# Designing a nanobody against a Flavobacterium transposase

The target is an IS200/IS605 family transposase from Flavobacterium.

Target sequence: MSRRDCIKWQIHIHFVFAVKYRKAIIHKNWRDELFKYISGIIKNNNHKLLAINGVSDYVPILIGIRPVQSISELMKTVKQNSSKWINENKYINSHFEWQEGDMEHFYIVNLN

Starting nanobody, numbered sequentially along its chain: EVQLVESGGGLVQAGGSLRLSCVASGIISDDTMMAWYRQPPGNERDWVATIVGRFTFYADSVKGRFTVSRDNAKNTLYLQMNSLEPEDTATYYCWDGSRNIWGQGTLVTVSS

The two are predicted to dock like this:
């Protein structure tokens, strides 16, 4: 089977989402469901999740991105949809928010 | 001008171990996102491991065998590679995300 150029991801983004105030509230019992949901957001935006992991207060993510969407727009989409999903499913007793501008870093790797 | 210099590559038999080092000529800190990539002969550069803050994550192909770490006092990033397989044969590159710079690479050859 020949390789398909349409599957090559030449741009990688490394970024980290931190819970607001670094609260340790992403508990193990729903953490994998969060990762699955974030994976779905990335796939629905036609990008590839390369790696995701996390602990109770932050989630590092590596994405192979197609260059037709701004990185800021993708980050906004992932953060807004995942926080809404967490709150709607009531995984915690309080309101969940991601931290803005704190542990939120992204770095672009152009492999071309 | 900050530079990254990888070392520790060489020829090793399958099942063996190597420890790669990447020395930065500038200061690295826990806030610096750093990664290892590798380029197998005739293939694209692939992500291997990332370290940021207290967190590390790994490509599925190396989980449980490779460990990324760093020593900020020595401005050095490490990759401990255990249980090496012929498929791990590649030039390994260090990447500093905050400066978006790469090292020159160090060749690892794993013989069957």
């Amino acid at each position: 089977m020949s390789r398909r150029d349409c599957i090559k991801w030449q741009i990688h983004i490394h970024f980290v989402f931190a819970v607001k105030y670094r609260k340790a509230i992403i508990h193990k019992n729903w953490r994998d469901e969060l990762f699955k949901y974030i994976s779905g957001i990335i796939k629905n935006n036609n990008h590839k999740l390369l790696a995701i992991n996390g602990v109770s207060d932050y989630v590092p993510i590596l994405i192979g991105i197609r260059p037709v969407q701004s990185i800021s727009e993708l980050m906004k989409t992932v953060k807004q949809n995942s926080s809404k999903w967490i709150n709607e499913n009531k995984y915690i007793n309080s309101h969940f928010e991601w931290q803005e501008g704190d542990m939120e870093h992204f770095y672009i790797v152009n492999l071309n | 001008e900050v530079q990254l210099v990888e070392s520790g590559g060489g020829l090793v038999q399958a099942g063996g171990s190597l420890r790669l080092s990447c020395v930065a000529s500038g200061i690295i800190s826990d806030d610096t996102m750093m990664a290892w990539y590798r380029q197998p002969p005739g293939n694209e550069r692939d992500w291997v491991a990332t370290i940021v803050g207290r967190f590390t994550f790994y490509a599925d192909s190396v989980k449980g065998r490779f460990t990324v770490s760093r020593d900020n006092a020595k401005n050095t990033l490490y990759l401990q590679m255990n249980s090496l397989e012929p498929e791990d044969t590649a030039t390994y590159y260090c990447w500093d995300g905050s400066r978006n710079i790469w090292g020159q690479g160090t060749l690892v050859t794993v013989s069957s």

All structures and binding outcomes here are computed predictions, not measurements.

## Round 1

Will the target be bound less tightly with tryptophan in place of the binder's Gly97 and valine in place of Ser98?

Yes, less tightly, the model predicts. Both original CDR3 residues only graze target Tyr107. Larger side chains may not fit there, but the variant has no reliable pose to confirm this.

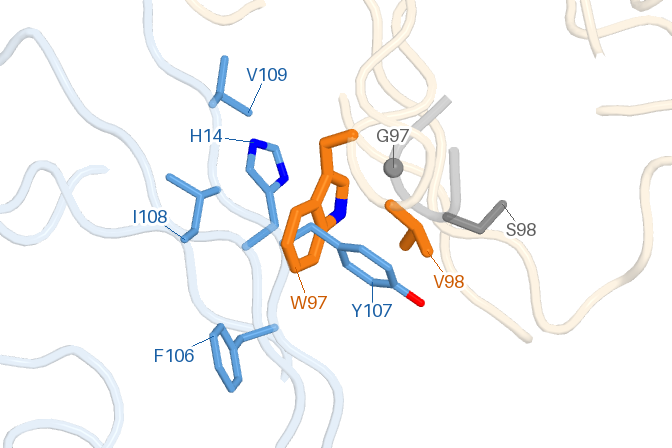
Trp97 and Val98, overlaid on the earlier pose near target Tyr107, with old side chains gray, new ones orange and target residues blue. Throughout, dashed lines are the polar contacts of just the one model drawn; some don't hold up in repeat predictions, and the text doesn't count them.

## Round 2

Could isoleucine in place of the binder's Arg54 and histidine in place of Phe55 boost binding?

No, they are predicted to reduce it. Replacing Arg54 removes a positive charge near target Arg22, but Phe55 rests against target Asn53, Gly54, Val55, Tyr58 and Pro60. The smaller, more polar histidine may cover that patch poorly.

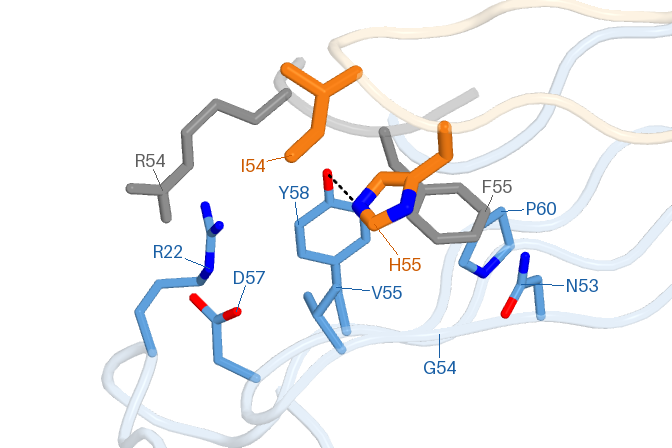
Ile54 and His55 with target Arg22, Val55, Tyr58 and Pro60.

## Round 3

Where does a binder with tyrosine in place of Arg54 and threonine in place of Ser98 stand against the incumbent, the best design so far?

Behind it in predicted binding. The new contacts are uncertain, but removing the like charge near target Arg22 again fails to yield a net gain.

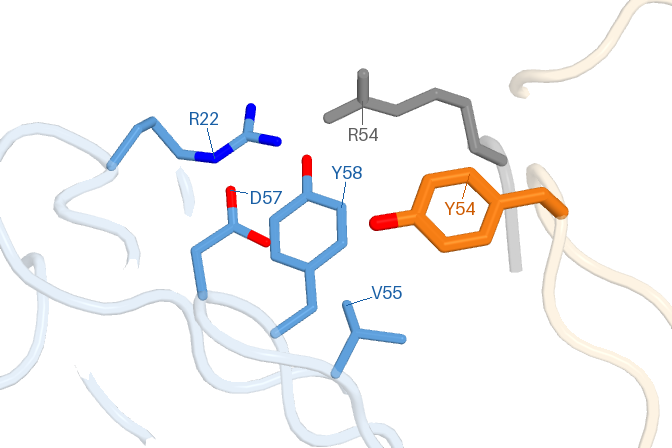
Tyr54 with target Arg22, Val55 and Tyr58.

## Round 4

Is the binder a weaker or stronger partner with asparagine in place of Thr32 and glutamate in place of Met33?

Weaker, by prediction. In CDR1, Thr32 makes no steady contact, while Met33 lies against target His14 and Tyr107. Burying a charge between those rings may be costly.

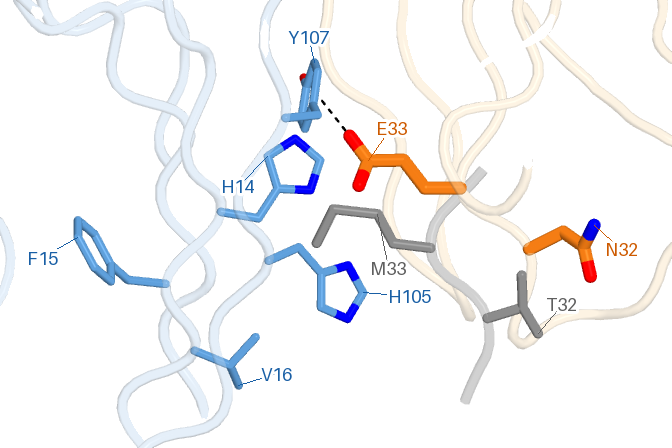
Asn32 and Glu33 with target His14 and Tyr107.

## Round 5

Will the target be held less tightly with histidine in place of the binder's Phe55 and tyrosine in place of Phe57?

Yes, the computed hold is looser. Both CDR2 phenylalanines meet target Asn53 and Pro60, and Phe57 also reaches target Ala51. More polar rings may suit this surface less well, though neither change is tested alone.

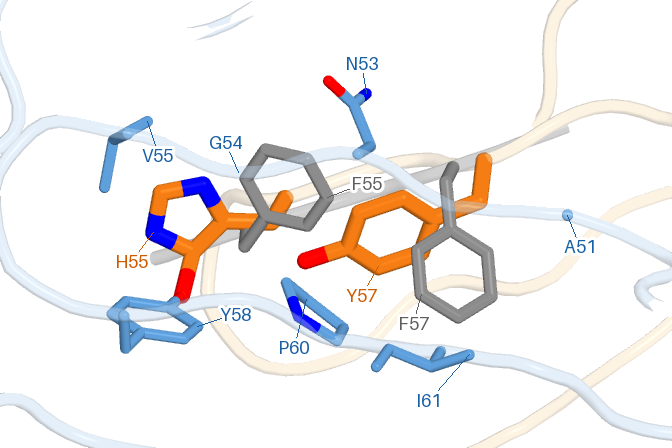
His55 and Tyr57 with target Ala51, Asn53 and Pro60.

## Round 6

Could asparagine in place of the binder's Asp31 and aspartate in place of Gly97 strengthen binding?

No, binding is expected to drop. Both original residues only brush target Tyr107, and without a dependable pose for the variant, the contacts do not explain the loss.

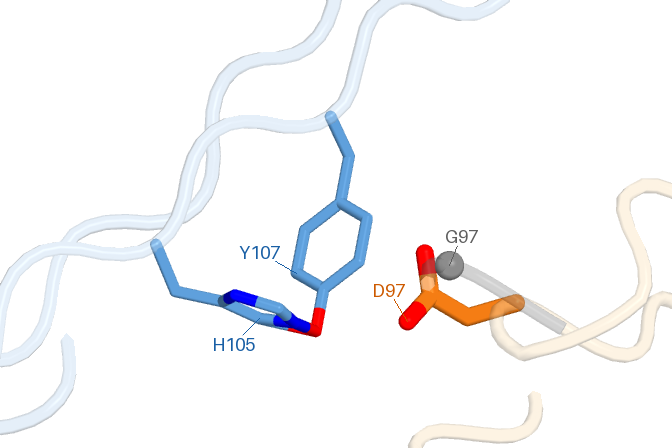
Asp97 with target His105 and Tyr107.

## Round 7

Where does the binder stand with serine in place of both Asp31 and Met33?

Ahead of the incumbent in predicted binding, so both serines carry forward. Where Asp31 hardly reaches target Tyr107, Ser31 makes a backbone hydrogen bond to it. Ser33 keeps methionine's contacts with target His14 and Tyr107 and adds a hydrogen bond to His14. Small, neutral, polar residues seem to suit these rings, although the credit cannot be divided.

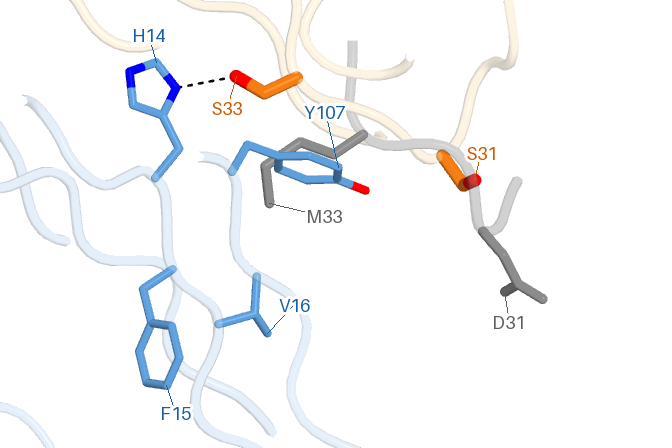
Ser31 and Ser33 with target His14 and Tyr107.

## Round 8

Does tryptophan in place of Arg54, with tyrosine in place of Phe55, make the binder a weaker or stronger partner?

Much weaker, the model suggests. In the incumbent, Arg54 only skims target Val55 and Tyr58, while Phe55 covers the target's Asn53 to Val55 loop, Tyr58 and Pro60. An added hydroxyl or a bulky neighbour could upset that fit.

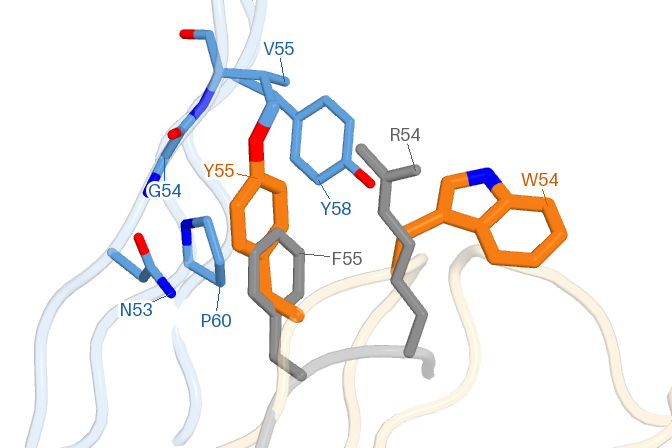
Trp54 and Tyr55 with target Asn53, Val55, Tyr58 and Pro60.

## Round 9

Will the target be bound less tightly with histidine in place of the binder's Thr32 and aspartate in place of Gly97?

Yes, far less tightly in the prediction. The original residues make only glancing contact with target Tyr107, which does not account for so large a loss. Glycine's small size or backbone freedom may matter to CDR3.

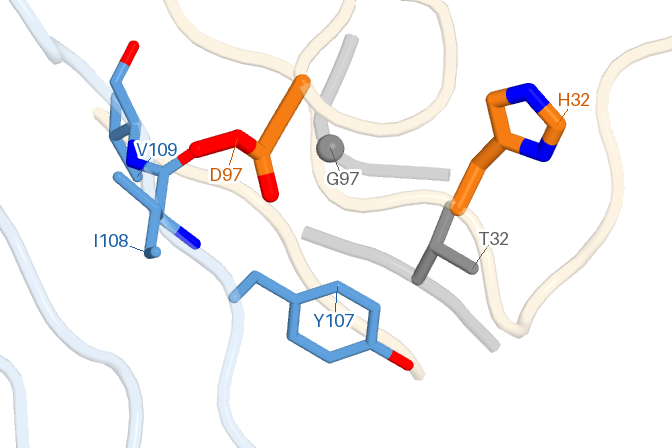
His32 and Asp97 with target Tyr107, Ile108 and Val109.

## Round 10

Could aspartate in place of the binder's Ser31 and asparagine in place of Thr50 raise affinity?

No, predicted affinity falls. Returning to aspartate may forfeit the backbone hydrogen bond to target Tyr107. Thr50 in CDR2 sits against target His14 and Leu62, where a more polar amide may fit poorly.

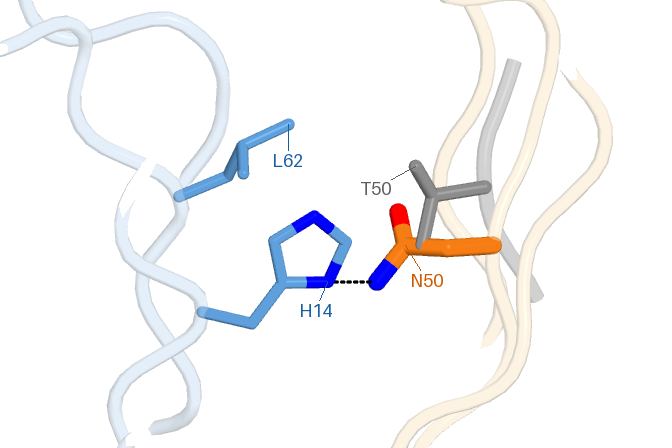
Asn50 with target His14 and Leu62.

## Round 11

How does a binder with asparagine in place of Thr32 and glutamate in place of Ser33 compare with the incumbent?

It falls far behind in computed binding. Thr32 has little contact to lose, but Ser33 hydrogen bonds to target His14. A long, charged glutamate probably cannot reproduce that close interaction.

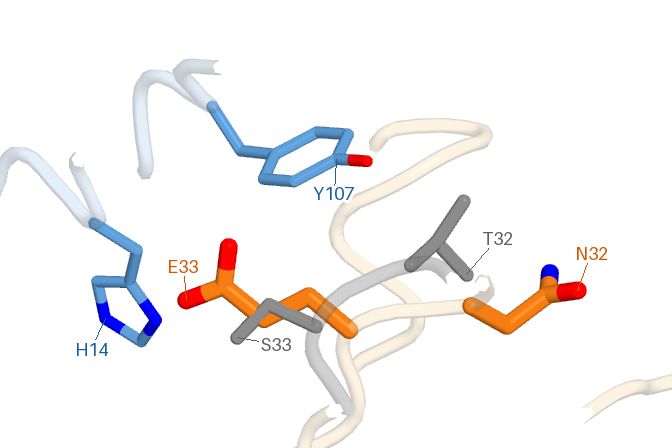
Asn32 and Glu33, overlaid on the earlier pose near target His14 and Tyr107.

## Round 12

Is the binder weaker or stronger with glycine in place of Ser33 and tyrosine in place of Phe57?

Far weaker, as modelled. Glycine has no hydroxyl to offer target His14. Tyrosine adds one where Phe57 meets a mostly nonpolar patch of target Ala51, Ile52, Asn53, Pro60 and Leu62. Either change could be responsible.

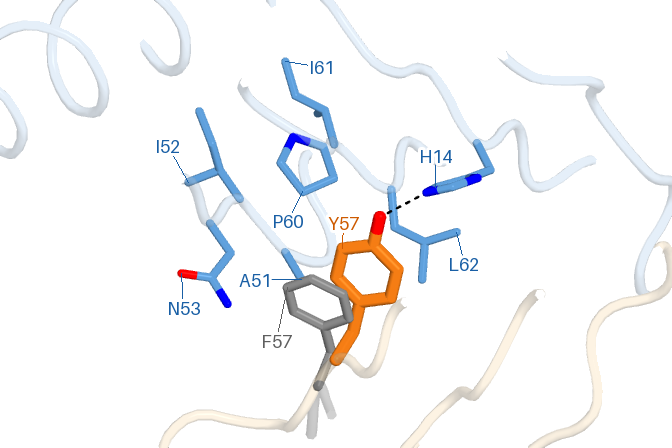
Tyr57 with target Ala51, Ile52, Pro60 and Leu62.

## Round 13

Will binding loosen with valine in place of the binder's Thr50 and aspartate in place of Gly97?

Yes, it is predicted to loosen greatly. Valine resembles the threonine that touches target His14 and Leu62, but lacks its hydroxyl. Asp97 now appears in three losing variants, which casts suspicion on a charge near target Tyr107 without isolating it.

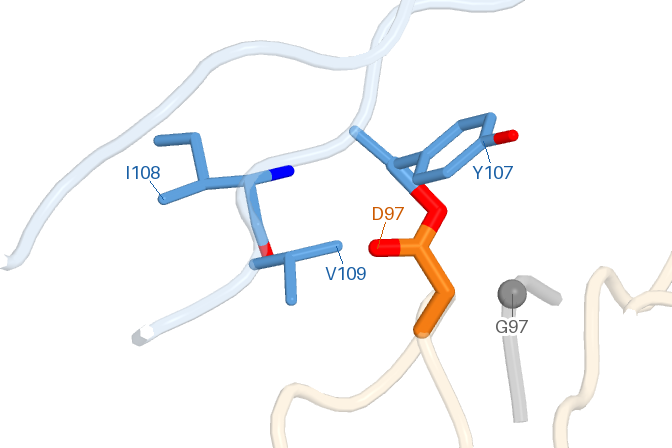
Asp97 with target Tyr107, Ile108 and Val109.

## Round 14

Could lysine in place of the binder's Arg54 and leucine in place of Trp95 boost binding?

No, modelled binding declines. Lysine keeps the charge at a lightly engaged position. Trp95 in CDR3 spans target His14, Tyr107 and Val109, a surface that leucine is probably too small to cover.

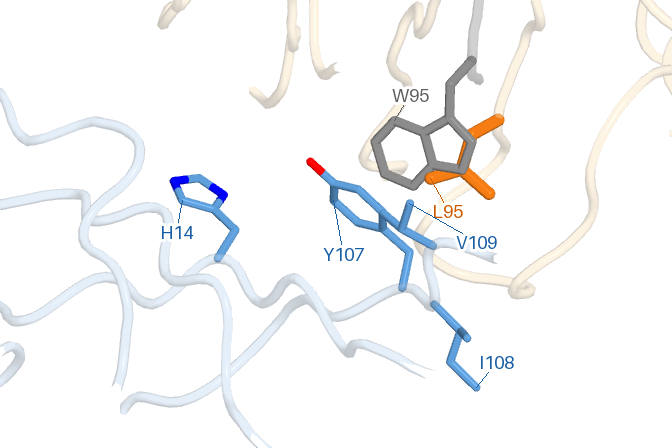
Leu95 with target His14, Tyr107 and Val109.

## Round 15

Where does a binder with tyrosine in place of Val52 and arginine in place of Gly53 stand?

Ahead of the incumbent in predicted binding, and both changes are kept. Neither original CDR2 residue has a steady contact. Tyr52 now lies against target His14, Val16 and Pro60, and Arg53 against target Tyr58, although binder Thr50 loses touch with target His14. The longer side chains appear to fill unused space at the interface.

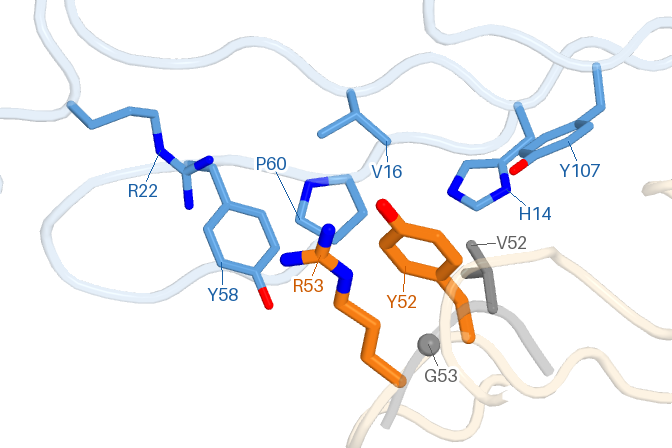
Tyr52 and Arg53 with target His14, Val16, Tyr58 and Pro60.

## Round 16

Does aspartate in place of Ser31, with asparagine in place of Tyr52, give a weaker or stronger binder?

A much weaker one, according to the model. The changes put at risk both Ser31's backbone hydrogen bond to target Tyr107 and Tyr52's contacts with target His14, Val16 and Pro60. Asparagine likely lacks the reach and nonpolar surface to replace the ring.

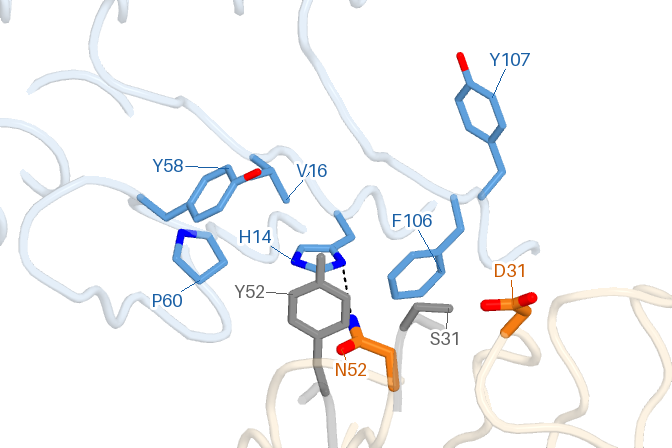
Asp31 and Asn52 with target His14, Val16, Pro60 and Tyr107.

## Round 17

Will the target be held less tightly with tryptophan in place of both Tyr52 and Phe57 of the binder?

Yes, far less tightly, by prediction. Both existing rings touch target Pro60, so enlarging them together may crowd the site. The variant cannot be placed reliably enough to check.

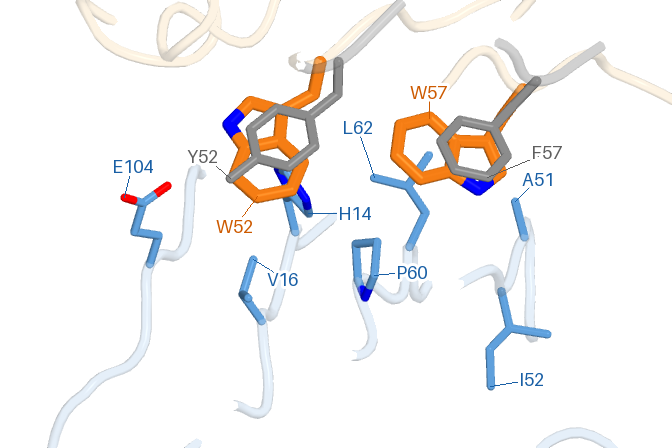
Trp52 and Trp57 with target His14, Val16, Pro60 and Leu62.

## Round 18

Could asparagine in place of the binder's Thr32 and leucine in place of Thr56 improve binding?

Yes, predicted binding improves, and both changes are kept. The contacts do not explain why. Thr32 rests on target Tyr107 in the incumbent, whereas Asn32 has no steady contact, and position 56 in CDR2 has none before or after. Binder Glu44 also loses a salt bridge to target Lys8. An effect on loop shape is possible. Since Asn32 is tolerated here, Glu33 is the likelier problem in rounds 4 and 11.

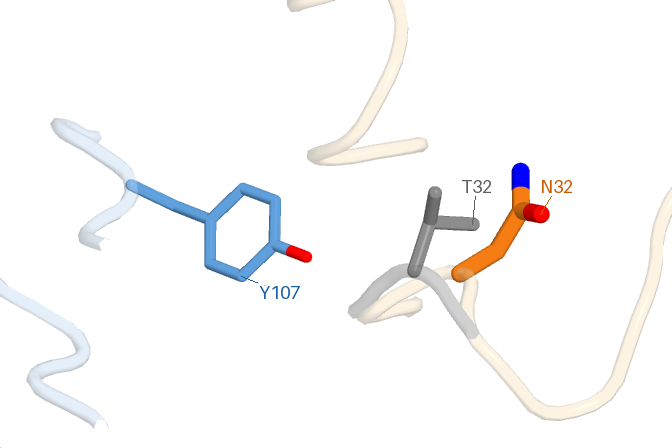
Asn32 with target Tyr107.

## What does this target want from a binder?

The best design overall comes from round 18: EVQLVESGGGLVQAGGSLRLSCVASGIISDSNSMAWYRQPPGNERDWVATIYRRFLFYADSVKGRFTVSRDNAKNTLYLQMNSLEPEDTATYYCWDGSRNIWGQGTLVTVSS

It carries Ser31, Asn32, Ser33, Tyr52, Arg53 and Leu56. Its predicted binding is far better than the starting design's, with moderate confidence in the modelled interface.

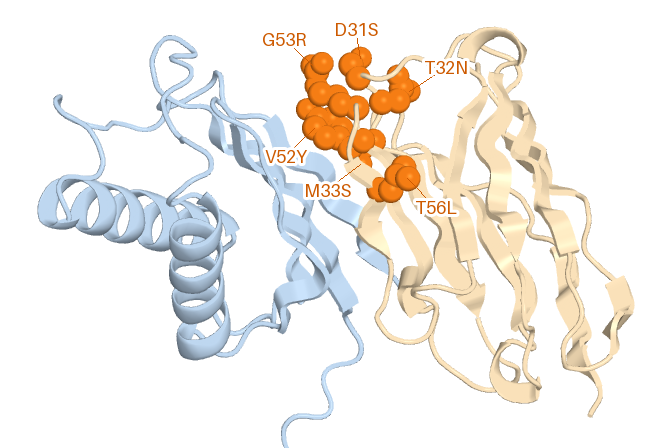
The final complex, with the target pale blue, the binder pale orange and side chains that differ from the start as orange spheres.

The predictions favor aromatic coverage from CDR2: Tyr52 on target His14, Val16 and Pro60, Phe55 on the target's Asn53 to Val55 loop, and Phe57 on target Ala51, Pro60 and Leu62. Beside them, the long side chain of Arg53 reaches target Tyr58. In CDR1 they favor small, neutral hydrogen bonding residues, with Ser31 facing target Tyr107 and Ser33 facing target His14.

The broad ring of binder Trp95 covers target Tyr107 and Val109. The framework adds contacts that no round tests: Tyr37 and Glu44 hydrogen bond to target His12 and Gln10 respectively, while Trp47 and Trp102 lie on nonpolar residues of the target's strands.

Because every change comes paired with another, lessons about single positions remain inferences. With that caution, the predictions argue against acidic residues at binder positions 31, 33 and 97, replacing Gly97 with something bulky, more polar rings at 55 and 57, shrinking Tyr52 or Trp95, and tryptophans at 52 and 57 together.